The surface of Propionibacterium Immunity protein 8 covered by this binder consists of β-strands and their adjoining loops, where exposed aromatic side chains lie among charged ones. The starting design is a largely helical minibinder of 81 residues.

Target sequence: MMAELRAAEVMPGGTNGSHDDGFSLVRFTVGPAEQLAAASFDVLACTPSWLARRVADSGPVAGRHHLVVDDVAVRTVKEFWCERLRGLQADDWPTLVSMLSRLGRPVGFREVTGELAAAVHSAFLLDGERPDSAAAWLRLMVGPVSEHGVESFDVCLCTPDWLSKQVCAHGSWTGRHHLVLNRVDVDLATDYLRHVVEGKRARTWMELATELGEIGAWEFEDYRPRTARTSS

Starting binder sequence: MKRKKELYKELKELYIDMKALLKQLLKQLQSLGSGDNGSNKELIKLLIEMFEALEKEFRKVERKHYRERRKKDFLDYNDED

This is the structural model for those sequences.
């Protein structure tokens, strides 16, 4: 099952007419080829300069559903989104929607609710902290408050200057699994991420971990048991 | 080298498979409800210790792998291997 782009539109709060130039909210409507089903996804397109101002004013910014680019014009955002879309294929529409939700925030989906909460048990840098590092991977060990066991969620801590270099080198950079800060500050990042993670609620760990997987790279993302991999 | 990338990927898959199995066993032991049975408490403790030992050993492998990637290119975060 392949995805087909059906519409792309700039949403009202996301025009360059806002006070902070360098941000655009673009809504993509996608459906399975040759079928009537559709879903919409909001992409937060922004420049590194816009992120620098946002982080300076409001503290850390979670990069989920952001696309970092030098030019937030809808044509540019559409080109990058379509390129990422071209490689997506799934067995059914719900699976394809799940993959699409990594590229943009789903519109009109009901909020995840429930009583299960998460706890951050520990946080540490994967490869150690360097004095002049502009980006570093932080591992959060997270588990349900009522059960034993923890699972890892990896977050790239980065600065707007580092993102500018990525955009310059690659044309765009996805904010998925990134946290943007003025400087790579492990204590500040851990405090921010603990607050975000421990504020989430769901009915099951699978639902909760899927939500947390938008913030950090979940170690069981797309995991299939070895027996299921050989049978399929 | 390509062979080193493939070996790391296989070790990571094995680590994840083993971790999934240990978590399943731990969940099953907790659900049996024999909370005051000394044998169940000792088994749960052993599984947690095995889980921590597995994570510790794999973290050594990861640190070596990340150091090699970091030396080569910070920008390989989106590389699919």
């Amino acid at each position: 099952m392949m995805a087909e782009l059906r519409a792309a539109e700039v949403m009202p709060g996301g025009t360059n007419g806002s006070h902070d130039d360098g941000f655009s909210l673009v809504r993509f409507t996608v459906g399975p080829a040759e079928q009537l089903a559709a879903a919409s996804f909001d992409v937060l397109a922004c420049t590194p300069s816009w992120l620098a101002r946002r982080v300076a004013d409001s503290g850390p910014v979670a990069g989920r559903h952001h696309l970092v680019v030098d030019d937030v014009a809808v044509r540019t955002v559409k080109e990058f989104w379509c390129e990422r879309l071209r490689g997506l294929q799934a067995d059914d529409w719900p699976t394809l929607v799940s993959m699409l939700s990594r590229l943009g925030r789903p519109v009109g989906f009901r909020e995840v609710t429930g009583e299960l909460a998460a706890a951050v048990h520990s946080a540490f840098l994967l490869d150690g902290e360097r004095p002049d590092s502009a980006a570093a991977w932080l591992r959060l060990m997270v588990g349900p408050v009522s059960e034993h066991g923890v699972e890892s969620f990896d977050v790239c801590l980065c600065t707007p200057d580092w993102l500018s270099k990525q955009v310059c080198a690659h044309g765009s950079w996805t904010g998925r699994h990134h946290l943007v800060l003025n400087r790579v500050d492990v204590d500040l990042a851990t405090d921010y991420l603990r607050h975000v993670v421990e504020g989430k609620r769901a009915r099951t760990w699978m639902e909760l971990a899927t939500e947390l997987g938008e913030i950090g790279a979940w170690e069981f993302e797309d995991y299939r048991p070895r027996t299921a991999r050989t049978s399929s | 080298m390509k062979r080193k990338k493939e070996l790391y990927k296989e070790l990571k898959e094995l680590y994840i498979d083993m971790k999934a199995l240990l978590k399943q066993l731990l969940k099953q032991l907790q659900s049996l409800g024999s909370g005051d049975n000394g044998s169940n408490k000792e088994l749960i403790k052993l599984l947690i210790e095995m889980f921590e030992a597995l994570e510790k050993e794999f973290r050594k492998v990861e640190r070596k792998h990340y150091r090699e990637r970091r030396k080569k290119d910070f920008l390989d975060y989106n590389d699919e291997d």

Binder helix 1 lies against target Glu219, Phe220 and Tyr223, while helices 2 and 3 pass over target Phe124, Arg139 and Leu126. The binder's tail reaches target Trp137 and Trp173. All structures and binding changes described here are computed predictions, not measurements. Each candidate is made from, and compared with, the best design so far, called the template.

## Candidate 1: Lys72 to Glu

Binder Lys72, in helix 3, has no persistent contact with the target. In the presence of Glu72, predicted binding appears unaffected. The glutamate also stays free of the target, which may be why the charge reversal matters little here, although binder Glu55 now meets target Met141. The starting design remains the template.

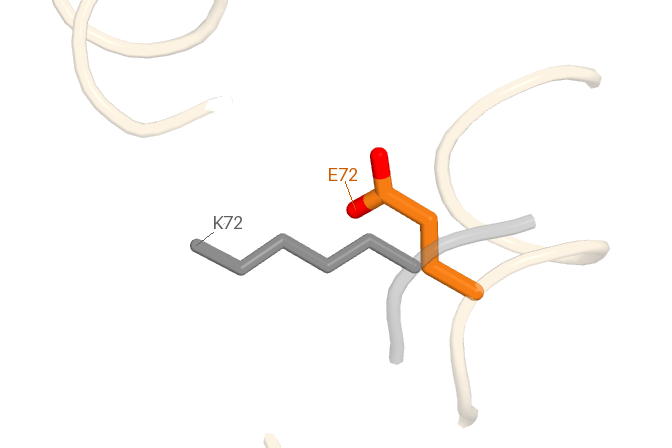
Lys72 to Glu, with the old side chain gray and the new one orange; target residues, blue in close-ups, are too distant to be drawn here. Only one of the repeated predictions is pictured each time, with dashes for its possible hydrogen bonds; the discussion ignores those that don't recur across predictions.

## Candidate 2: Tyr66 to His

Binder Tyr66, in helix 3, rests against target Leu126. Histidine, when placed in the template, favorably shifts predicted binding. His66 lies against target Gly128 and the binder repositions: its Arg63 replaces its Arg70 as the salt-bridge partner of target Asp127, and its Arg69 reaches target Leu126. Binder Asp17 loses its packing against target Tyr223. The smaller ring may let the helix settle better along the target loop. The edit is carried forward.

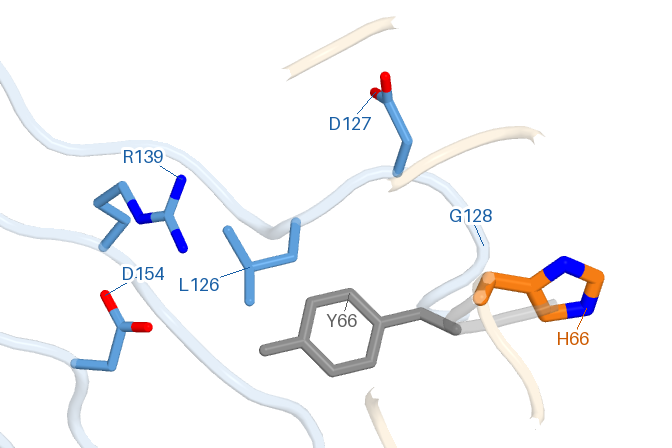
Tyr66 to His, with target Leu126, Asp127, Gly128, Arg139 and Asp154.

## Candidate 3: Glu80 to Asp

Binder Glu80 sits in the tail without a regular target partner. The sequence containing Asp80 is predicted to bind about as tightly as the template. Aspartate likewise finds no partner, so shortening this acid presumably changes little. The edit is not kept.

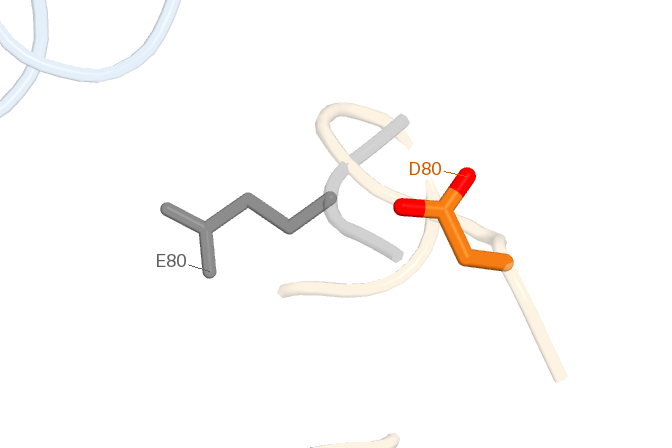
Glu80 to Asp, with the old binder overlaid on the new pose and no target residue near enough to draw.

## Candidate 4: Arg70 to Ala

In the template, Arg70 of binder helix 3 forms a salt bridge with target Glu129 and a hydrogen bond to the backbone of target Ala135. Where the edit to Ala is made, computed affinity slips. Alanine holds neither contact, and binder His66 leaves target Gly128. The loss of arginine's polar links is the likely cause, and Arg70 stays.

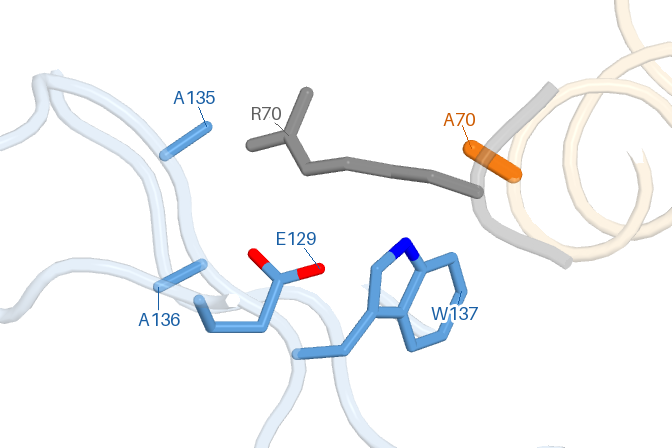
Arg70 to Ala, with target Glu129, Ala135, Ala136 and Trp137.

## Candidate 5: Lys72 to Glu

Binder Lys72, still without a target partner, is changed to Glu again, now alongside His66. This variant is predicted to bind more strongly. Glu72 makes no lasting contact, though binder Asp17 regains its packing against target Tyr223. Local contacts do not explain the gain, but comparison with candidate 1 suggests that the effect depends on the surrounding sequence. Glu72 joins the template.

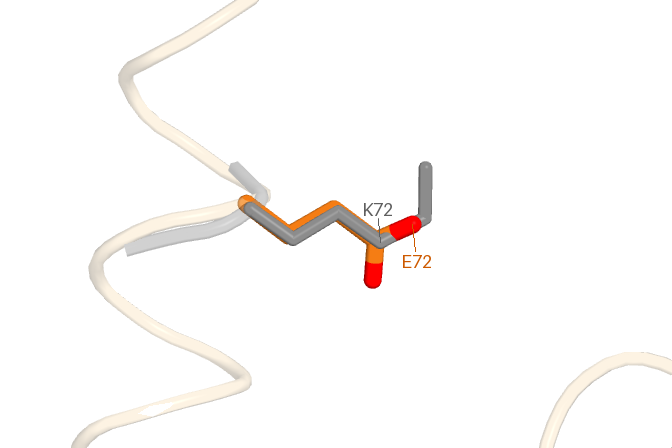
Lys72 to Glu, with no target residue near enough to draw.

## Candidate 6: Phe74 to Leu and Asp79 to Trp

Binder Phe74, in helix 3, nestles among target Trp137, Cys156, Trp162 and Trp173, whereas Asp79 in the binder's tail is unengaged. Carrying both edits, the binder is expected to bind worse than the template. Leu74 retains only target Trp162 and Trp173, and Trp79 leans on target Arg84. Leucine may underfill the aromatic pocket, but the two effects cannot be separated. Neither edit is kept.

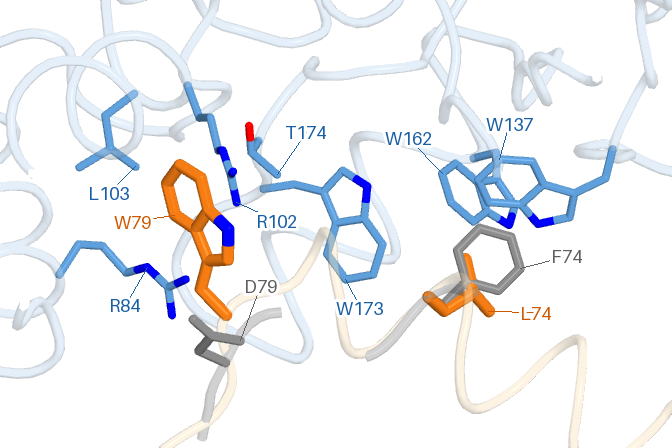
Phe74 to Leu and Asp79 to Trp, with target residues including Arg84, Trp137, Trp162 and Trp173.

## Candidate 7: Lys71 to Pro

Binder Lys71 lies in helix 3 and has no sustained target contact. In the presence of Pro71, modelled binding appears greatly diminished. Proline only grazes target Trp137, the pose shifts, and binder Arg69 loses target Leu126 and Glu129. Lacking a backbone amide hydrogen, proline probably distorts the helix that positions these contacts. The template is unchanged.

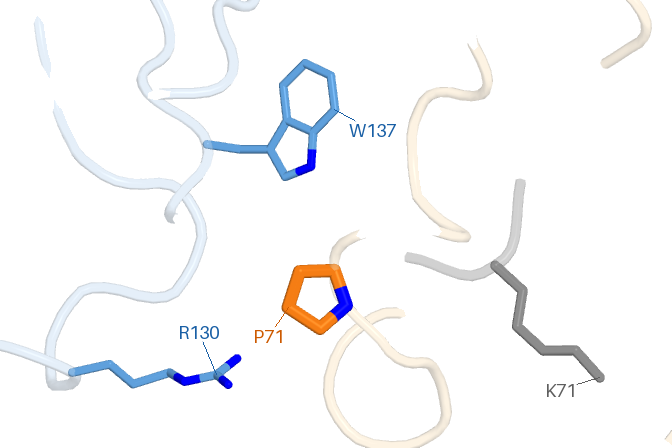
Lys71 to Pro, with target Arg130 and Trp137 and the old binder overlaid on the new pose.

## Candidate 8: Glu62 to Leu

Binder Glu62, in helix 2, forms a salt bridge with target Arg139. Leucine at this position shifts predicted binding sharply for the worse. The binder can no longer be placed reliably, so new contacts cannot be described. Leucine cannot balance the arginine's charge, which suggests that the pair helps anchor the complex. Glu62 is retained.

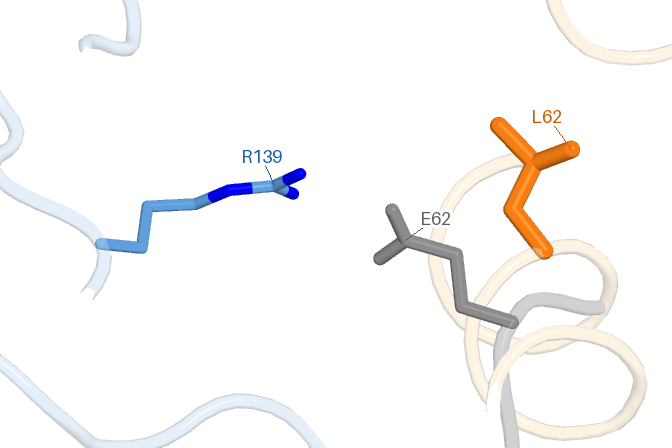
Glu62 to Leu, with target Arg139.

## Candidate 9: Arg70 to Ser

Binder Arg70, which links target Glu129 and the Ala135 backbone, is replaced by a small polar residue. The sequence containing Ser70 is predicted to bind more loosely. Serine scarcely reaches Glu129 and seems too short to substitute, even though binder Asn78 gains a hydrogen bond to target Thr174. The edit is dropped.

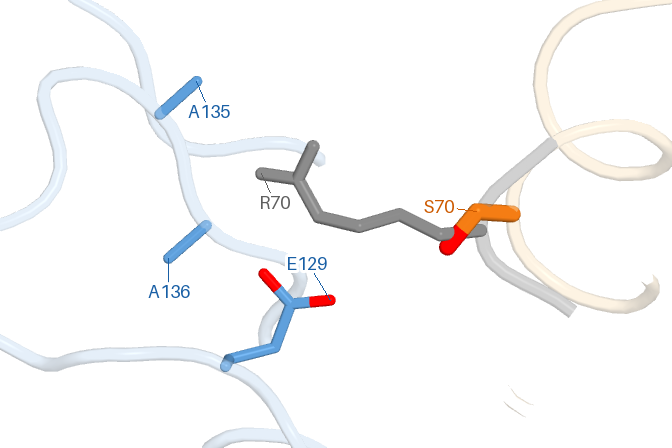
Arg70 to Ser, with target Glu129, Ala135 and Ala136.

## Candidate 10: Arg63 to Tyr

Binder Arg63, in helix 2, lies against target Asp127 and pairs with its charge. Where Tyr is introduced, computed affinity falls steeply. The ring still touches Asp127, but the salt bridge is gone, the binder moves, and its Arg69 parts from target Leu126 and Glu129. The charge pair probably keeps this loop aligned with the binder. Arg63 stays.

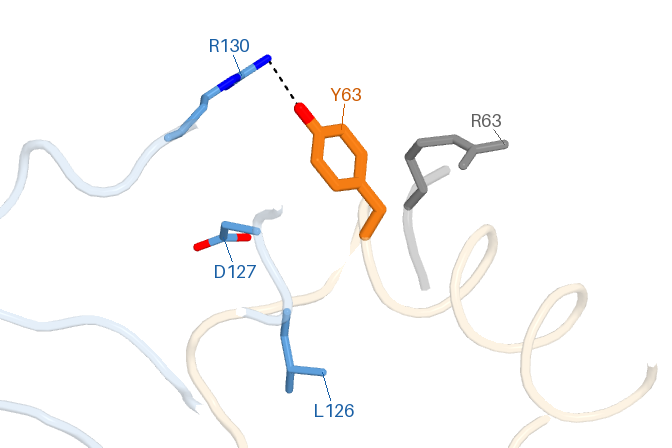
Arg63 to Tyr, with target Leu126, Asp127 and Arg130.

## Candidate 11: Arg70 to Lys

This edit places a different cation at binder position 70, where arginine engages target Glu129 and Ala135. The Lys70 variant is predicted to bind far less strongly. Lysine holds neither partner, and binder Arg69 and Asp73 also lose contacts. With Ala and Ser, this suggests a need for arginine's reach and branched hydrogen-bonding group, beyond charge alone. The template keeps Arg70.

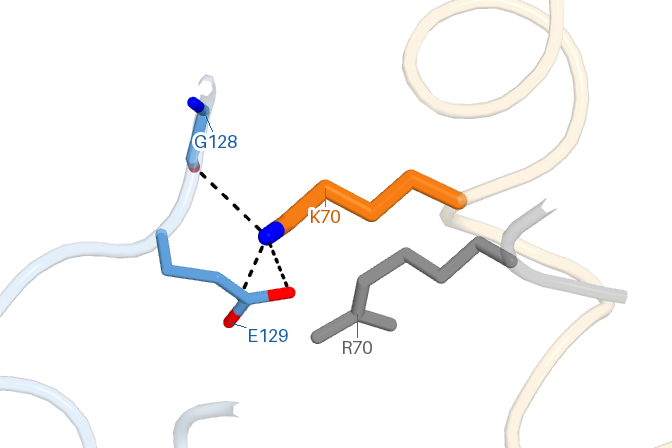
Arg70 to Lys, with target Gly128 and Glu129 and the old binder overlaid on the new pose.

## Candidate 12: Asp73 to Glu

Binder Asp73, in helix 3, sits against target Trp137. Carrying Glu73, the binder is expected to bind much worse than the template. The contact disappears and the pose changes, with even binder Leu26, in helix 1, leaving target His148. Since charge is conserved, the extra methylene probably fits poorly. The edit is discarded.

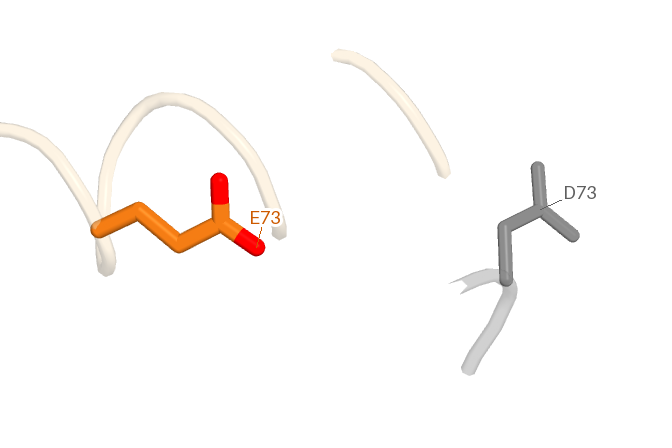
Asp73 to Glu, with the old binder overlaid on the new pose and no target residue near enough to draw.

## Candidate 13: His66 to Asn

In the current template, binder His66 only brushes target Asp127 and Gly128. In the presence of Asn66, predicted binding appears severely diminished. Asparagine skims Asp127, while binder Arg69, Asp73 and Phe74 lose packing against target Leu126, Trp137 and Trp173, respectively. Histidine, intermediate in size between Asn and Tyr, may seat the helix best, although its own light contacts do not explain so large a change. His66 remains.

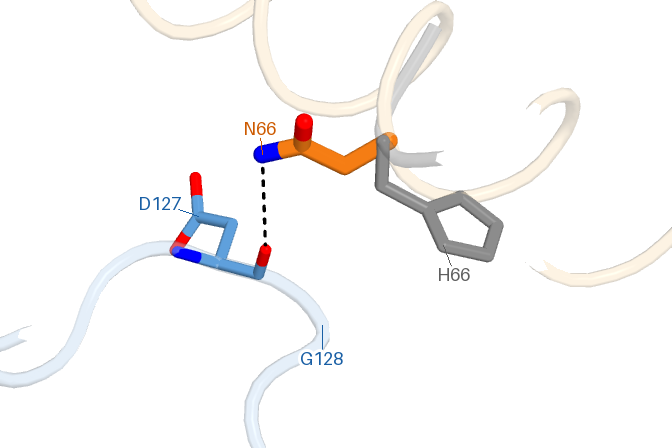
His66 to Asn, with target Asp127 and Gly128.

## Candidate 14: Ala20 to Val

Binder Ala20, in helix 1, contacts target Tyr223. Valine, when placed in the template, unfavorably shifts modelled binding. It touches both target Phe220 and Tyr223, but binder Asp17 no longer rests on the latter. The branched side chain may crowd this patch or suit the helix less well. Ala20 is kept.

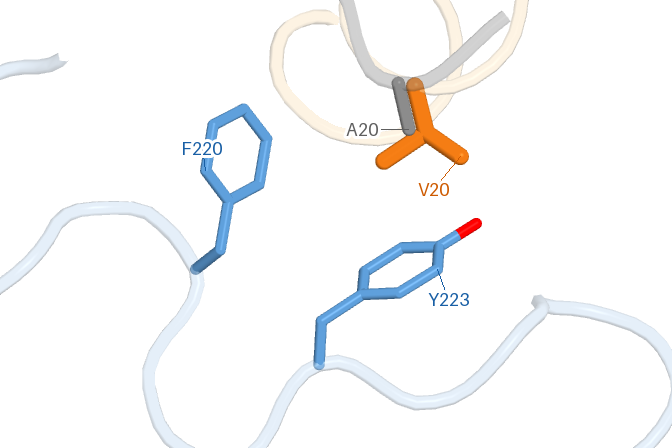
Ala20 to Val, with target Phe220 and Tyr223.

## Candidate 15: Glu52 to Asp and Asp79 to Glu

Neither binder Glu52, in helix 2, nor Asp79, in the tail, consistently touches the target. The sequence containing both edits is predicted to bind more tightly. Asp52 remains unengaged, whereas Glu79 meets target Phe80 and hydrogen-bonds to target Ser172. Binder Tyr77 and Asn78 add backbone hydrogen bonds with target Thr174 and Arg84, respectively. A better-anchored tail is a plausible reason, but neither edit is tested alone. Both are carried forward.

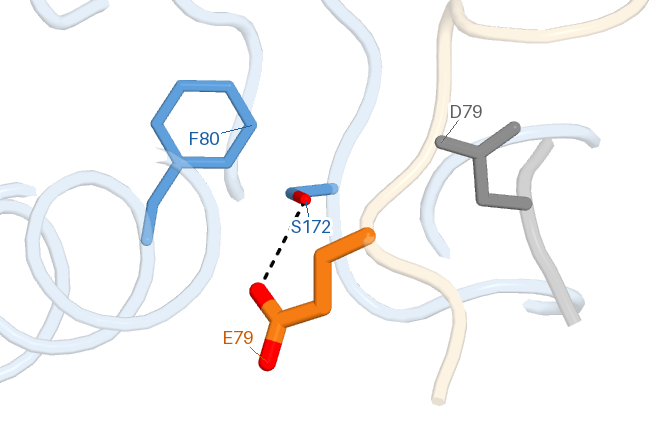
Asp79 to Glu, with target Phe80 and Ser172 and the old binder overlaid on the new pose.

## Candidate 16: Arg59 to Lys and Lys71 to Pro

Binder Arg59, in helix 2, lies on target Phe124, while binder Lys71 has no regular partner. Where both edits are made, computed affinity drops sharply. No dependable placement of the binder emerges. Proline was harmful alone in candidate 7 and may be enough to explain this, leaving the effect of Lys59 unknown. Neither edit is adopted.

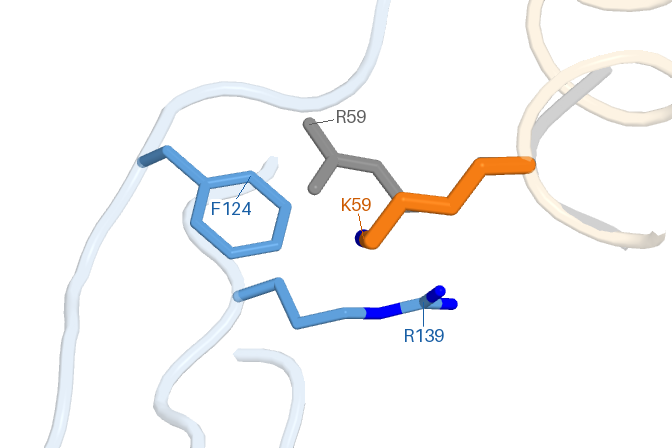
Arg59 to Lys, with target Phe124 and Arg139.

## The resulting design

Candidate 15 is the best overall and is predicted to bind far better than the starting design. It combines Glu52 to Asp, Tyr66 to His, Lys72 to Glu and Asp79 to Glu.

Final binder sequence: MKRKKELYKELKELYIDMKALLKQLLKQLQSLGSGDNGSNKELIKLLIEMFDALEKEFRKVERKHHRERRKEDFLDYNEED

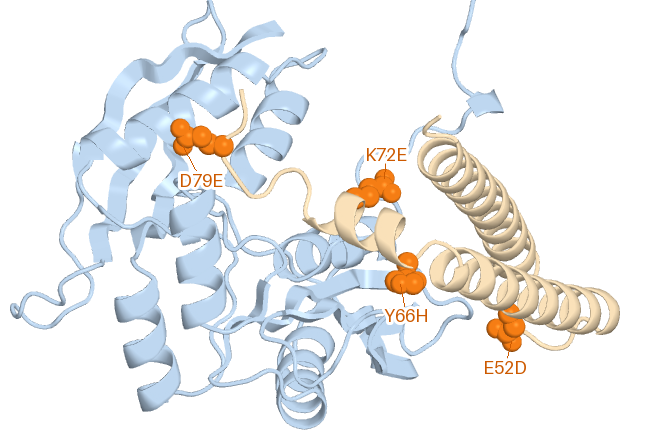
The final complex, with the target pale blue, the binder pale orange and side chains that differ from the start as orange spheres.

The predictions favor a binder that meets this target's charges with side chains of suitable shape: Glu62 for target Arg139, Arg63 for target Asp127, and Arg70 for target Glu129 and the Ala135 backbone, supported by binder Arg69. They prefer His at binder position 66, the short Asp73 against target Trp137, and the small Ala20 against target Tyr223. Binder Phe74 in the tryptophan-lined pocket and Glu79 beside target Ser172 also appear favorable, though both rest on paired edits. In helix 1, binder Ile16, Asp17, Lys19 and Lys23 supply packing and salt bridges in the model but are untested.

The predictions disfavor proline at position 71 within helix 3, removal of the charge partners at 62, 63 and 70, and valine's extra bulk at 20. Even conservative exchanges, Arg70 to Lys and Asp73 to Glu, are best avoided, apparently because this surface selects for side-chain length and geometry as well as charge.